Client: What stands out in the site on this target, a YueH family protein from an unclassified Brevibacillus? I am starting from a 66-residue minibinder.

The target sequence is: MSLKVKKVMLGQVAQHPYNVYIQRVNEEKADIVSIPLLEWSTIIPDDEGSGSLQEIEALHERIRISLERPLFFRDADMLTEKILRWVTHHDD

The starting binder is: MNEREMSPKGKALVAKVRKAKTVEEVMAVVAENEKAIDKIDFKSLEEYMFANKLVQEIMRELAKQQ

Structure prediction before any mutation:
Amino acid sequence: MSLKVKKVMLGQVAQHPYNVYIQRVNEEKADIVSIPLLEWSTIIPDDEGSGSLQEIEALHERIRISLERPLFFRDADMLTEKILRWVTHHDD
Amino acid sequence: MNEREMSPKGKALVAKVRKAKTVEEVMAVVAENEKAIDKIDFKSLEEYMFANKLVQEIMRELAKQQ
Repeated sequence: MSLKVKKVMLGQVAQHPYNVYIQRVNEEKADIVSIPLLEWSTIIPDDEGSGSLQEIEALHERIRISLERPLFFRDADMLTEKILRWVTHHDD
Repeated sequence: MNEREMSPKGKALVAKVRKAKTVEEVMAVVAENEKAIDKIDFKSLEEYMFANKLVQEIMRELAKQQ
């Protein structure tokens, strides 16, 4: 099991970086992504979004929609892009 | 937190949103604010999240009228 911590800044909140935690759970073949300050988390199985472009877009959409609960639309979209890059490129 | 406790910049965003007549207009106000040179900058994450919740409540009320 490994844990990565990424620091993110919201452009609309000055000087408030927050941590995004990415936990690899090998037994489940998945990553758990969590952001405690936003009270948000999700699990991304290895095979989700691994097939067609449509599957990749569906994964992006479900994460973006869940992030729209705590975040304004553009911030949610931008953070979704970053999360998916971090999950697919574990050495970032 | 309540609307009266918001910073002047946060209050300005909510005031613009309250002038909107449709959900589409609210989304346009938020999108324009994110791109503006005089972008409204929240003083804290707490204010940011409160503003977002309030905007979502406004959109829900407008959707009922449509």

Consultant: A loop phenylalanine, the target's Phe72, which is surrounded by binder Val30, Phe42, Tyr48, Asn52 and Val55. The binder's second and third helices also reach the target's Phe73, its Leu37 and Leu38, and its loop around Gln12. All the structures and binding outcomes discussed here are computed, and none is measured.

Client: Call the best design so far the parent. Is predicted binding lower or higher after the binder edits Met49Arg and Met59Lys?

Consultant: Lower, so the parent stays. In the third helix, Met49 rests against target Leu38 and Met59 against target Phe73. The variant has no reliable placement on the target. Charged ends probably suit these greasy partners poorly, though the step cannot apportion the loss between the edits.

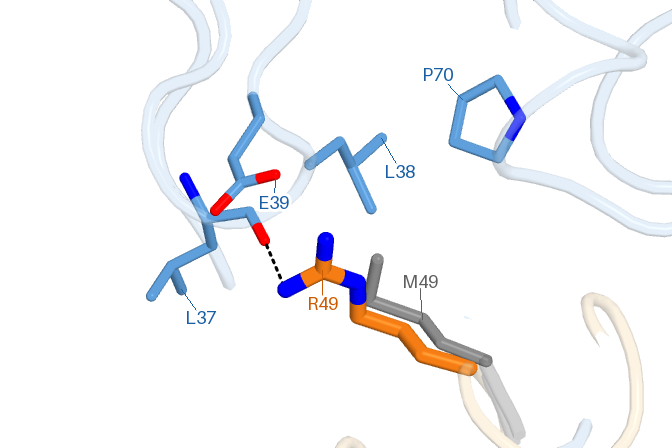
Met49Arg near target Leu37, Leu38, Glu39 and Pro70, with the old side chain gray, the new one orange and target residues blue. Here and below, any dashes link polar atoms that lie close in one sampled model; the description keeps to bonds found in a majority of the models.

Client: Does Ser44Glu improve binding, or is it a liability?

Consultant: It is a large predicted liability and is dropped. Binder Ser44 lies in a loop and only grazes target Val13 and His16, yet with glutamate no dependable complex emerges. A longer, charged side chain may be hard to accommodate there, but such light contacts do not establish the cause.

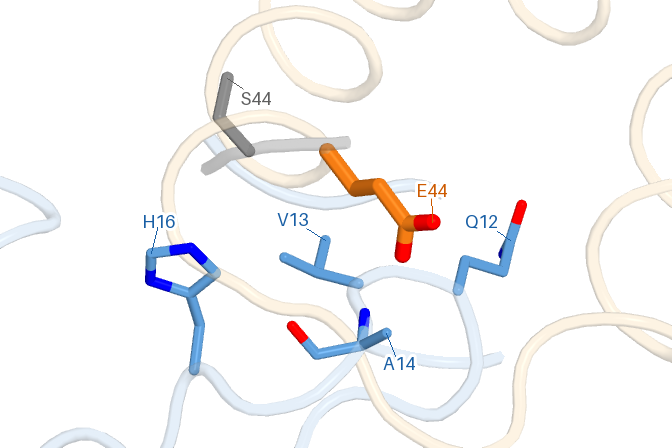
Ser44Glu laid onto the parent's pose, with target Gln12, Val13, Ala14 and His16.

Client: Does the Tyr48Leu variant bind more tightly or more loosely than the parent?

Consultant: Far more loosely, by prediction, so tyrosine stays. From the third helix it touches target Leu10, Gln12, Val13, Leu71, Phe72 and Asp75, and hydrogen bonds to Asp75 and the Phe72 backbone. Leucine offers neither the broad ring nor the hydroxyl, which may be why its binding mode is unresolved.

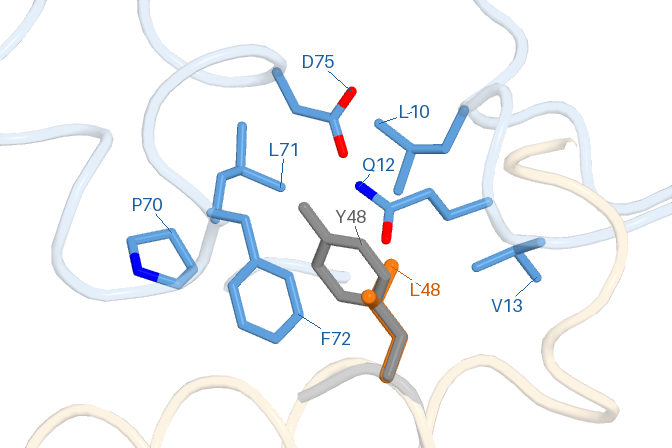
Tyr48Leu laid onto the parent's pose, with target residues including Leu71, Phe72 and Asp75.

Client: Does Asn52His reduce the binder's affinity?

Consultant: No, predicted affinity is about the same, and the parent is retained. Asparagine, in the third helix, hydrogen bonds to the target backbone at Arg69 and Pro70. Histidine bonds at Glu68 and Arg69 instead, keeps the packing on target Leu71 and Phe72, and extends it to Arg69 and Pro70. Meanwhile binder Met27 leaves target Phe73, and binder Gln56 loses its bond to target Arg69. The gains and losses may cancel.

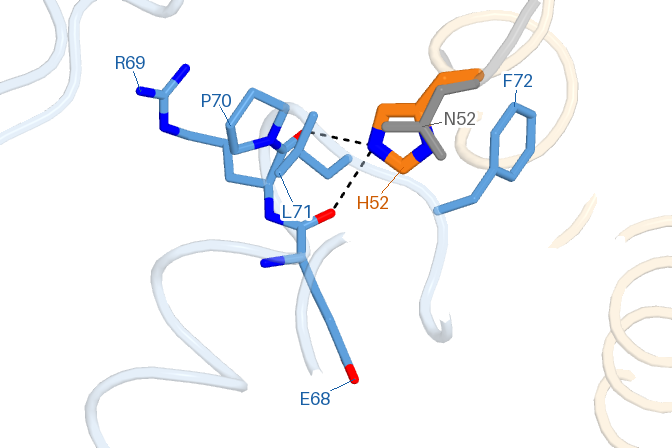
Asn52His beside target Glu68, Arg69, Pro70, Leu71 and Phe72.

Client: Does Asp41Val weaken or strengthen binding?

Consultant: It strengthens predicted binding, and this variant becomes the parent. The aspartate, in the second helix, hydrogen bonds to the backbone of target Ala14. Valine gives up that bond and lies against target Gln12, Val13 and Ala14. A compact nonpolar group is plausibly cheaper to bury against this loop than a charge that must shed water.

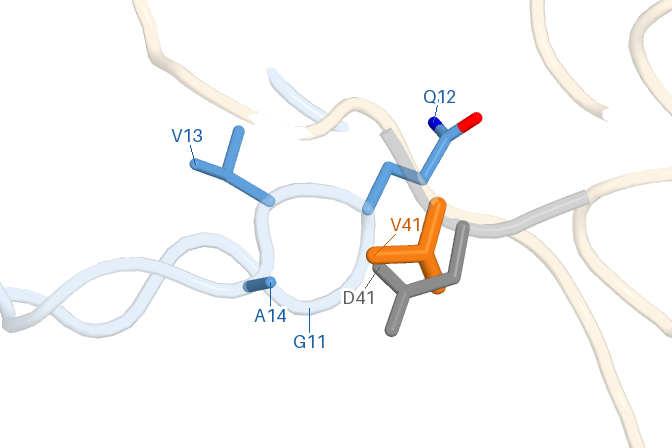
Asp41Val beside target Gly11, Gln12, Val13 and Ala14.

Client: Is binding lower or higher after Phe42Leu?

Consultant: Much lower in the prediction, so the edit is discarded. Binder Phe42, in the second helix, contacts target Gln12 and Phe72, while its backbone pairs with that of target Gln12 and Ala14. The leucine variant cannot be placed with confidence. Its branched shape may fit badly where the flat ring lies, although both are hydrophobic.

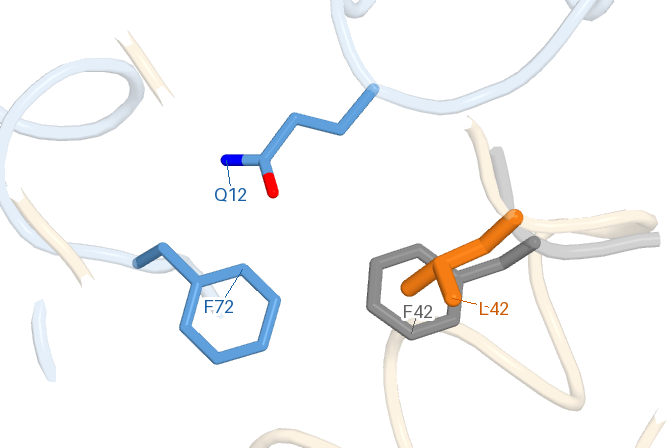
Phe42Leu with target Gln12 and Phe72.

Client: Is Ala51Leu an improvement or a liability?

Consultant: A severe predicted liability, and the parent stands. Ala51, in the binder's third helix, just brushes target Phe72, and with leucine there is no convincing docked arrangement. I infer that the added bulk crowds the space the target's ring occupies.

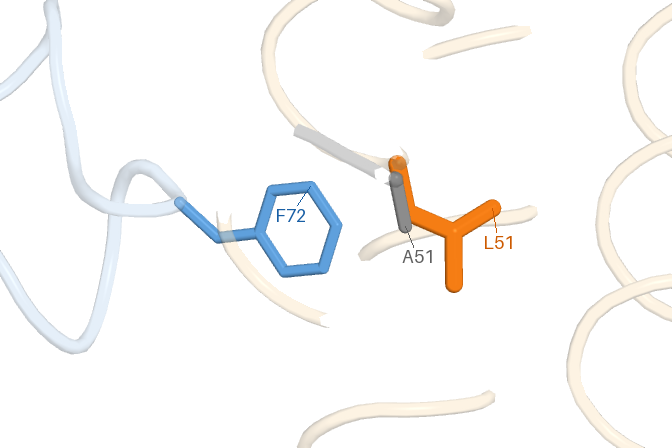
Ala51Leu beside target Phe72.

Client: Does Tyr48Phe make the binder hold more tightly or more loosely?

Consultant: It is expected to hold far more loosely, so Tyr48 remains. Phenylalanine keeps a ring that could meet target Leu71 and Phe72, but lacks the hydroxyl for bonding to target Asp75 and the Phe72 backbone. No trustworthy pose results. Since only the hydroxyl is removed, this suggests that those polar contacts matter greatly.

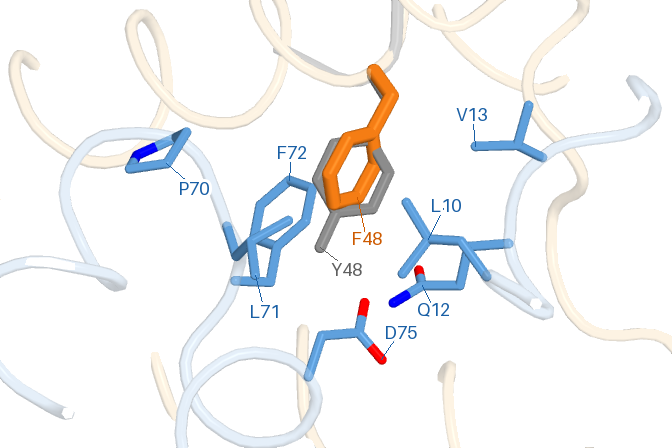
Tyr48Phe laid onto the parent's pose, with target residues including Leu71, Phe72 and Asp75.

Client: Does Leu45Gly reduce affinity?

Consultant: Yes, it sharply reduces predicted affinity and is not kept. Binder Leu45 sits against target Leu37 and Leu38. Glycine has no side chain to cover that hydrophobic patch and may also loosen the start of the third helix. Either could explain why the variant's position is uncertain.

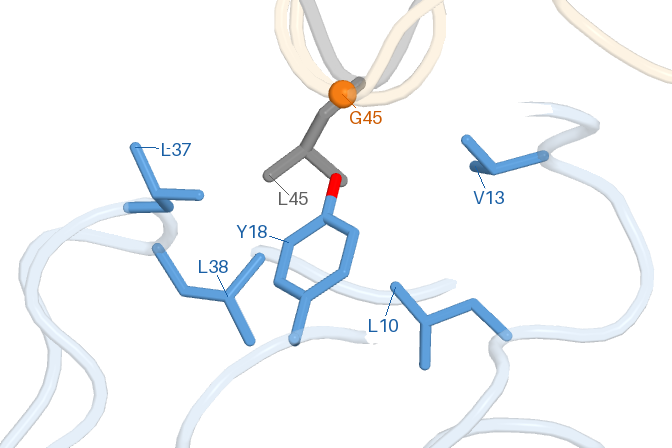
Leu45Gly with target Leu10, Val13, Tyr18, Leu37 and Leu38.

Client: Does Phe42Ala weaken or strengthen binding?

Consultant: It strengthens modelled binding, giving a new parent. The ring's contacts with target Gln12 and Phe72 go, as does the backbone pairing, and alanine meets target Val13 in a shifted pose. Binder Glu34 gains a salt bridge to target Arg74, binder Ile37 reaches target Phe72, and binder Asp38 meets target Gly11. Binder Asn33 and Val41 lose contact with target Gln12, but Glu34 also escapes the like charge of target Asp75. The benefit seems to come from this reseating, which a methyl group may allow where leucine does not.

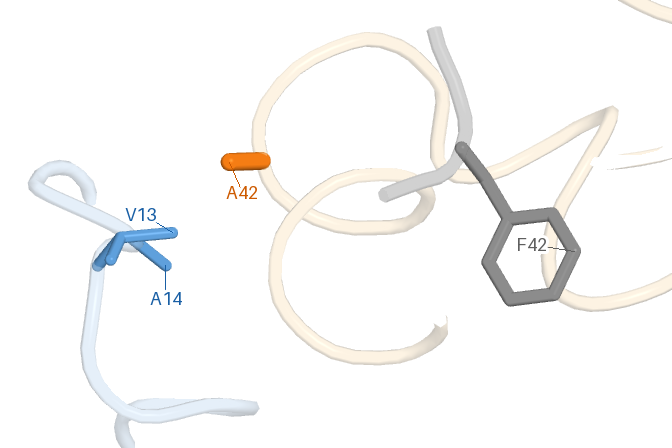
Phe42Ala with target Val13 and Ala14, the old binder laid onto the new pose.

Client: Do Tyr48Val and Ala51Met together improve binding, or are they a liability?

Consultant: They are a major predicted liability, and neither is carried forward. In this parent both positions contact target Phe72, and binder Tyr48 still bonds to its backbone and to target Asp75. The variant has no credible pose. Valine cannot supply those bonds and methionine may crowd the ring, but their effects are not separated here.

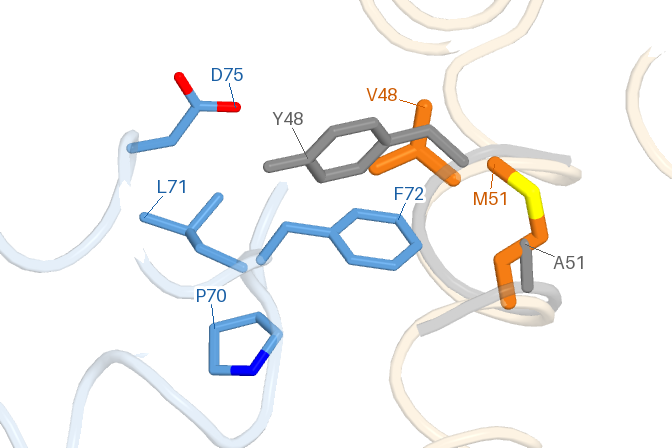
Tyr48Val and Ala51Met laid onto the parent's pose, with target Pro70, Leu71, Phe72 and Asp75.

Client: With Val30Trp and Gln56Leu, is binding tighter or looser than the parent's?

Consultant: Far looser, as computed, so both are dropped. Binder Val30 touches target Phe72 from the second helix, and binder Gln56 bonds to the target's Glu68 backbone from the third. No reliable structure shows the new contacts. Tryptophan may be too large, and leucine's side chain cannot hydrogen bond, so either could be responsible.

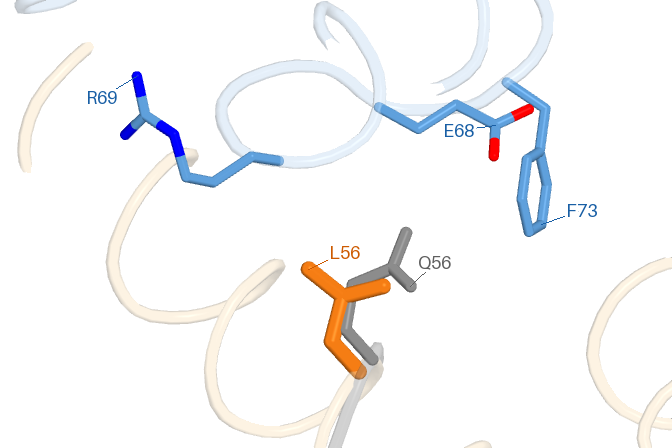
Gln56Leu laid onto the parent's pose, with target Glu68, Arg69 and Phe73.

Client: Do Lys9Ala and Gln56Arg reduce affinity?

Consultant: No, they raise predicted affinity, and both enter the parent. Binder Arg56 keeps the backbone bond to target Glu68, and adds packing and a salt bridge with that residue. Position 9, in the binder's first helix, has no lasting target contact before or after. The new charge pair is the likelier explanation, though this step does not isolate it.

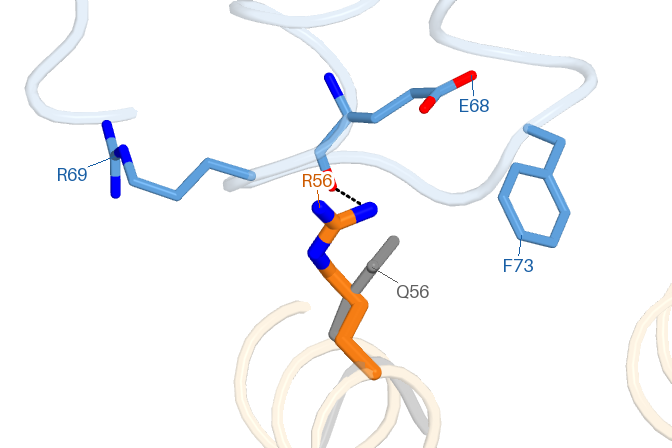
Gln56Arg with target Glu68, Arg69 and Phe73.

Client: Does Ala51Tyr weaken or strengthen binding?

Consultant: It greatly weakens predicted binding, so alanine stays. Its methyl group lies directly against target Phe72, and the tyrosine variant finds no well-defined placement. There is probably too little room for another ring.

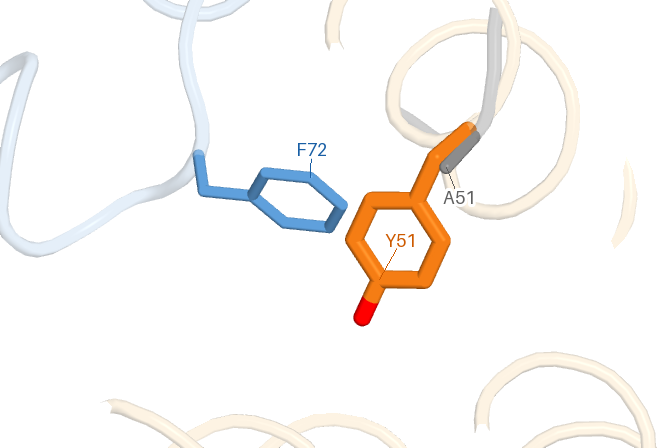
Ala51Tyr laid onto the parent's pose, beside target Phe72.

Client: On the present parent, is binding lower or higher after Ala51Leu?

Consultant: Lower, by prediction, and the parent is unchanged. This time a pose holds, with leucine touching target Phe72 as alanine does. The contacts alone do not explain the loss, but it fits a snug space that favors a small side chain.

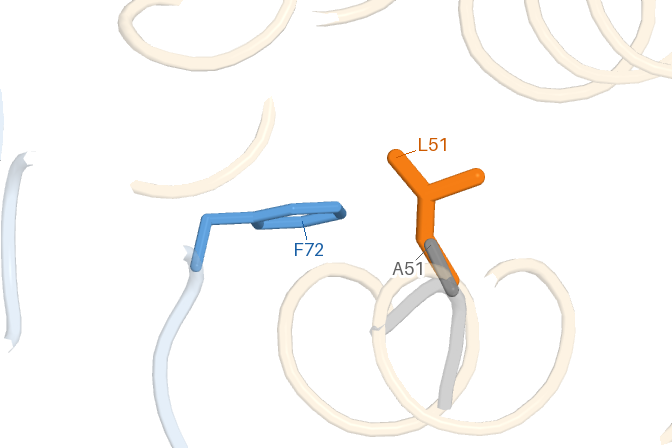
Ala51Leu with target Phe72.

Client: Does Ala42Trp improve binding, or is it a liability?

Consultant: It is a large predicted liability and is set aside. Tryptophan keeps alanine's contact with target Val13, adds target Gln12 and Phe72, and restores backbone pairing with Gln12. The pose shifts, bringing binder Tyr48 to target Val13 and binder Arg56 to target Phe73 and the Leu71 backbone. However, binder Glu34, Ile37 and Asp38 lose the interactions that arrive with Phe42Ala. That arrangement appears to be worth more than what the big ring adds.

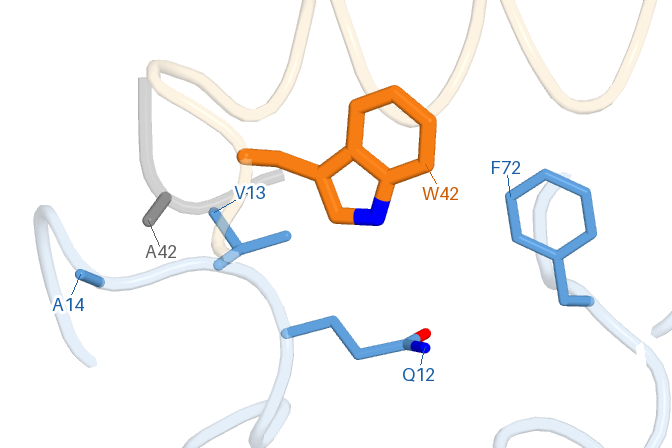
Ala42Trp with target Gln12, Val13, Ala14 and Phe72.

Client: Does the Ala12Glu variant bind more tightly or more loosely?

Consultant: Neither; it is predicted to bind about as well, and the parent stays. This position in the binder's first helix makes no persistent target contact as either residue, so the added charge presumably has little to act on.

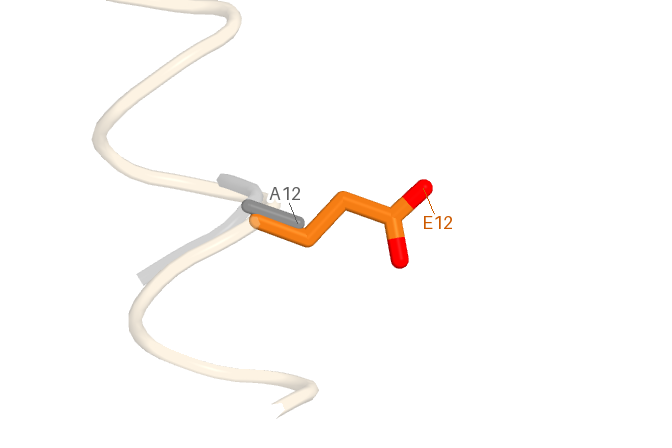
Ala12Glu, with no target residue close enough to be drawn.

Client: Does combining Ala12Glu with Ala51Leu reduce affinity?

Consultant: Yes, computed affinity falls, and the pair is rejected. Binder Glu12 stays out of the interface and Leu51 still meets target Phe72, but binder Met27 and Met59 both lose target Phe73. Leucine is the likely cause, since alone it is unfavorable while Ala12Glu is neutral.

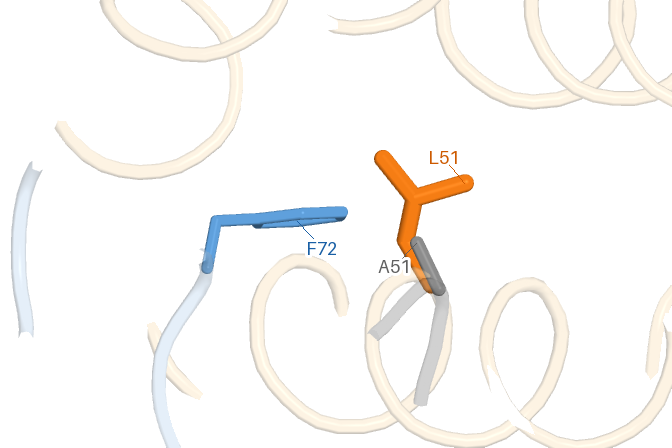
Ala51Leu next to target Phe72.

Client: Do Val17Ala and Ala51Leu weaken or strengthen binding?

Consultant: They weaken predicted binding, so neither is kept. Position 17, in the binder's first helix, has no consistent target contact either way. Binder Leu51 retains contact with target Phe72, while binder Arg56 loses its packing against target Glu68. The outcome resembles that of Ala51Leu alone, with no sign that trimming Val17 compensates.

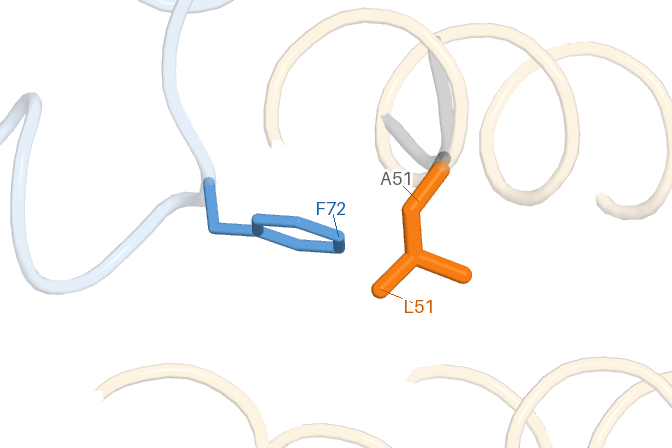
Ala51Leu and the target's Phe72.

Client: Which design is best overall?

Consultant: The one carrying Lys9Ala, Asp41Val, Phe42Ala and Gln56Arg. It is predicted to bind far better than the start, with a confidently modelled interface.

Its sequence is: MNEREMSPAGKALVAKVRKAKTVEEVMAVVAENEKAIDKIVAKSLEEYMFANKLVREIMRELAKQQ

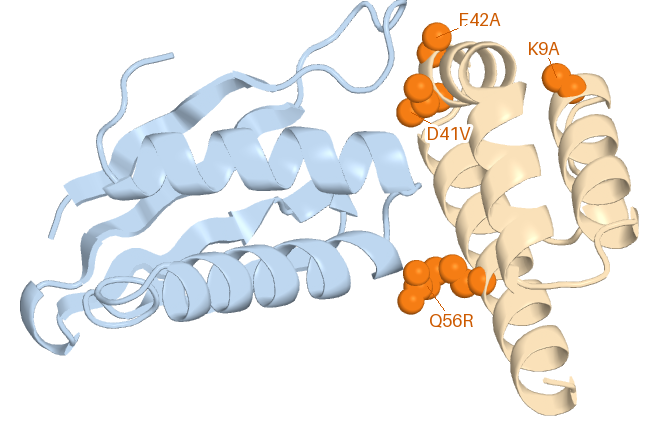
The whole final complex, with the target pale blue, the binder pale orange and side chains that differ from the start as orange spheres.

Client: What does this target want from a binder?

Consultant: The predictions favor a close fit around target Phe72, supplied by binder Val30, Ile37, Tyr48, Ala51, Asn52 and Val55. Position 48 wants tyrosine with its hydroxyl, 51 wants alanine, and 52 accepts asparagine or histidine for bonding to the target backbone. Nonpolar cover is favored nearby, with binder Leu45 and Met49 on target Leu38, and binder Met27 and Met59 on target Phe73.

Facing the target loop from Leu10 to Val13, the favored binder residues are valine at 41 and alanine at 42. Opposite charges complete the interface, pairing binder Glu34 and Asp38 with target Arg74, and binder Arg56 with target Glu68.

In the binder, the predictions argue against bulk at 51, leucine or tryptophan at 42, glutamate at 44, glycine at 45 and replacing Tyr48. Positive charges at 49 and 59, and Val30Trp with Gln56Leu, are also disfavored, though only as pairs is there evidence against them.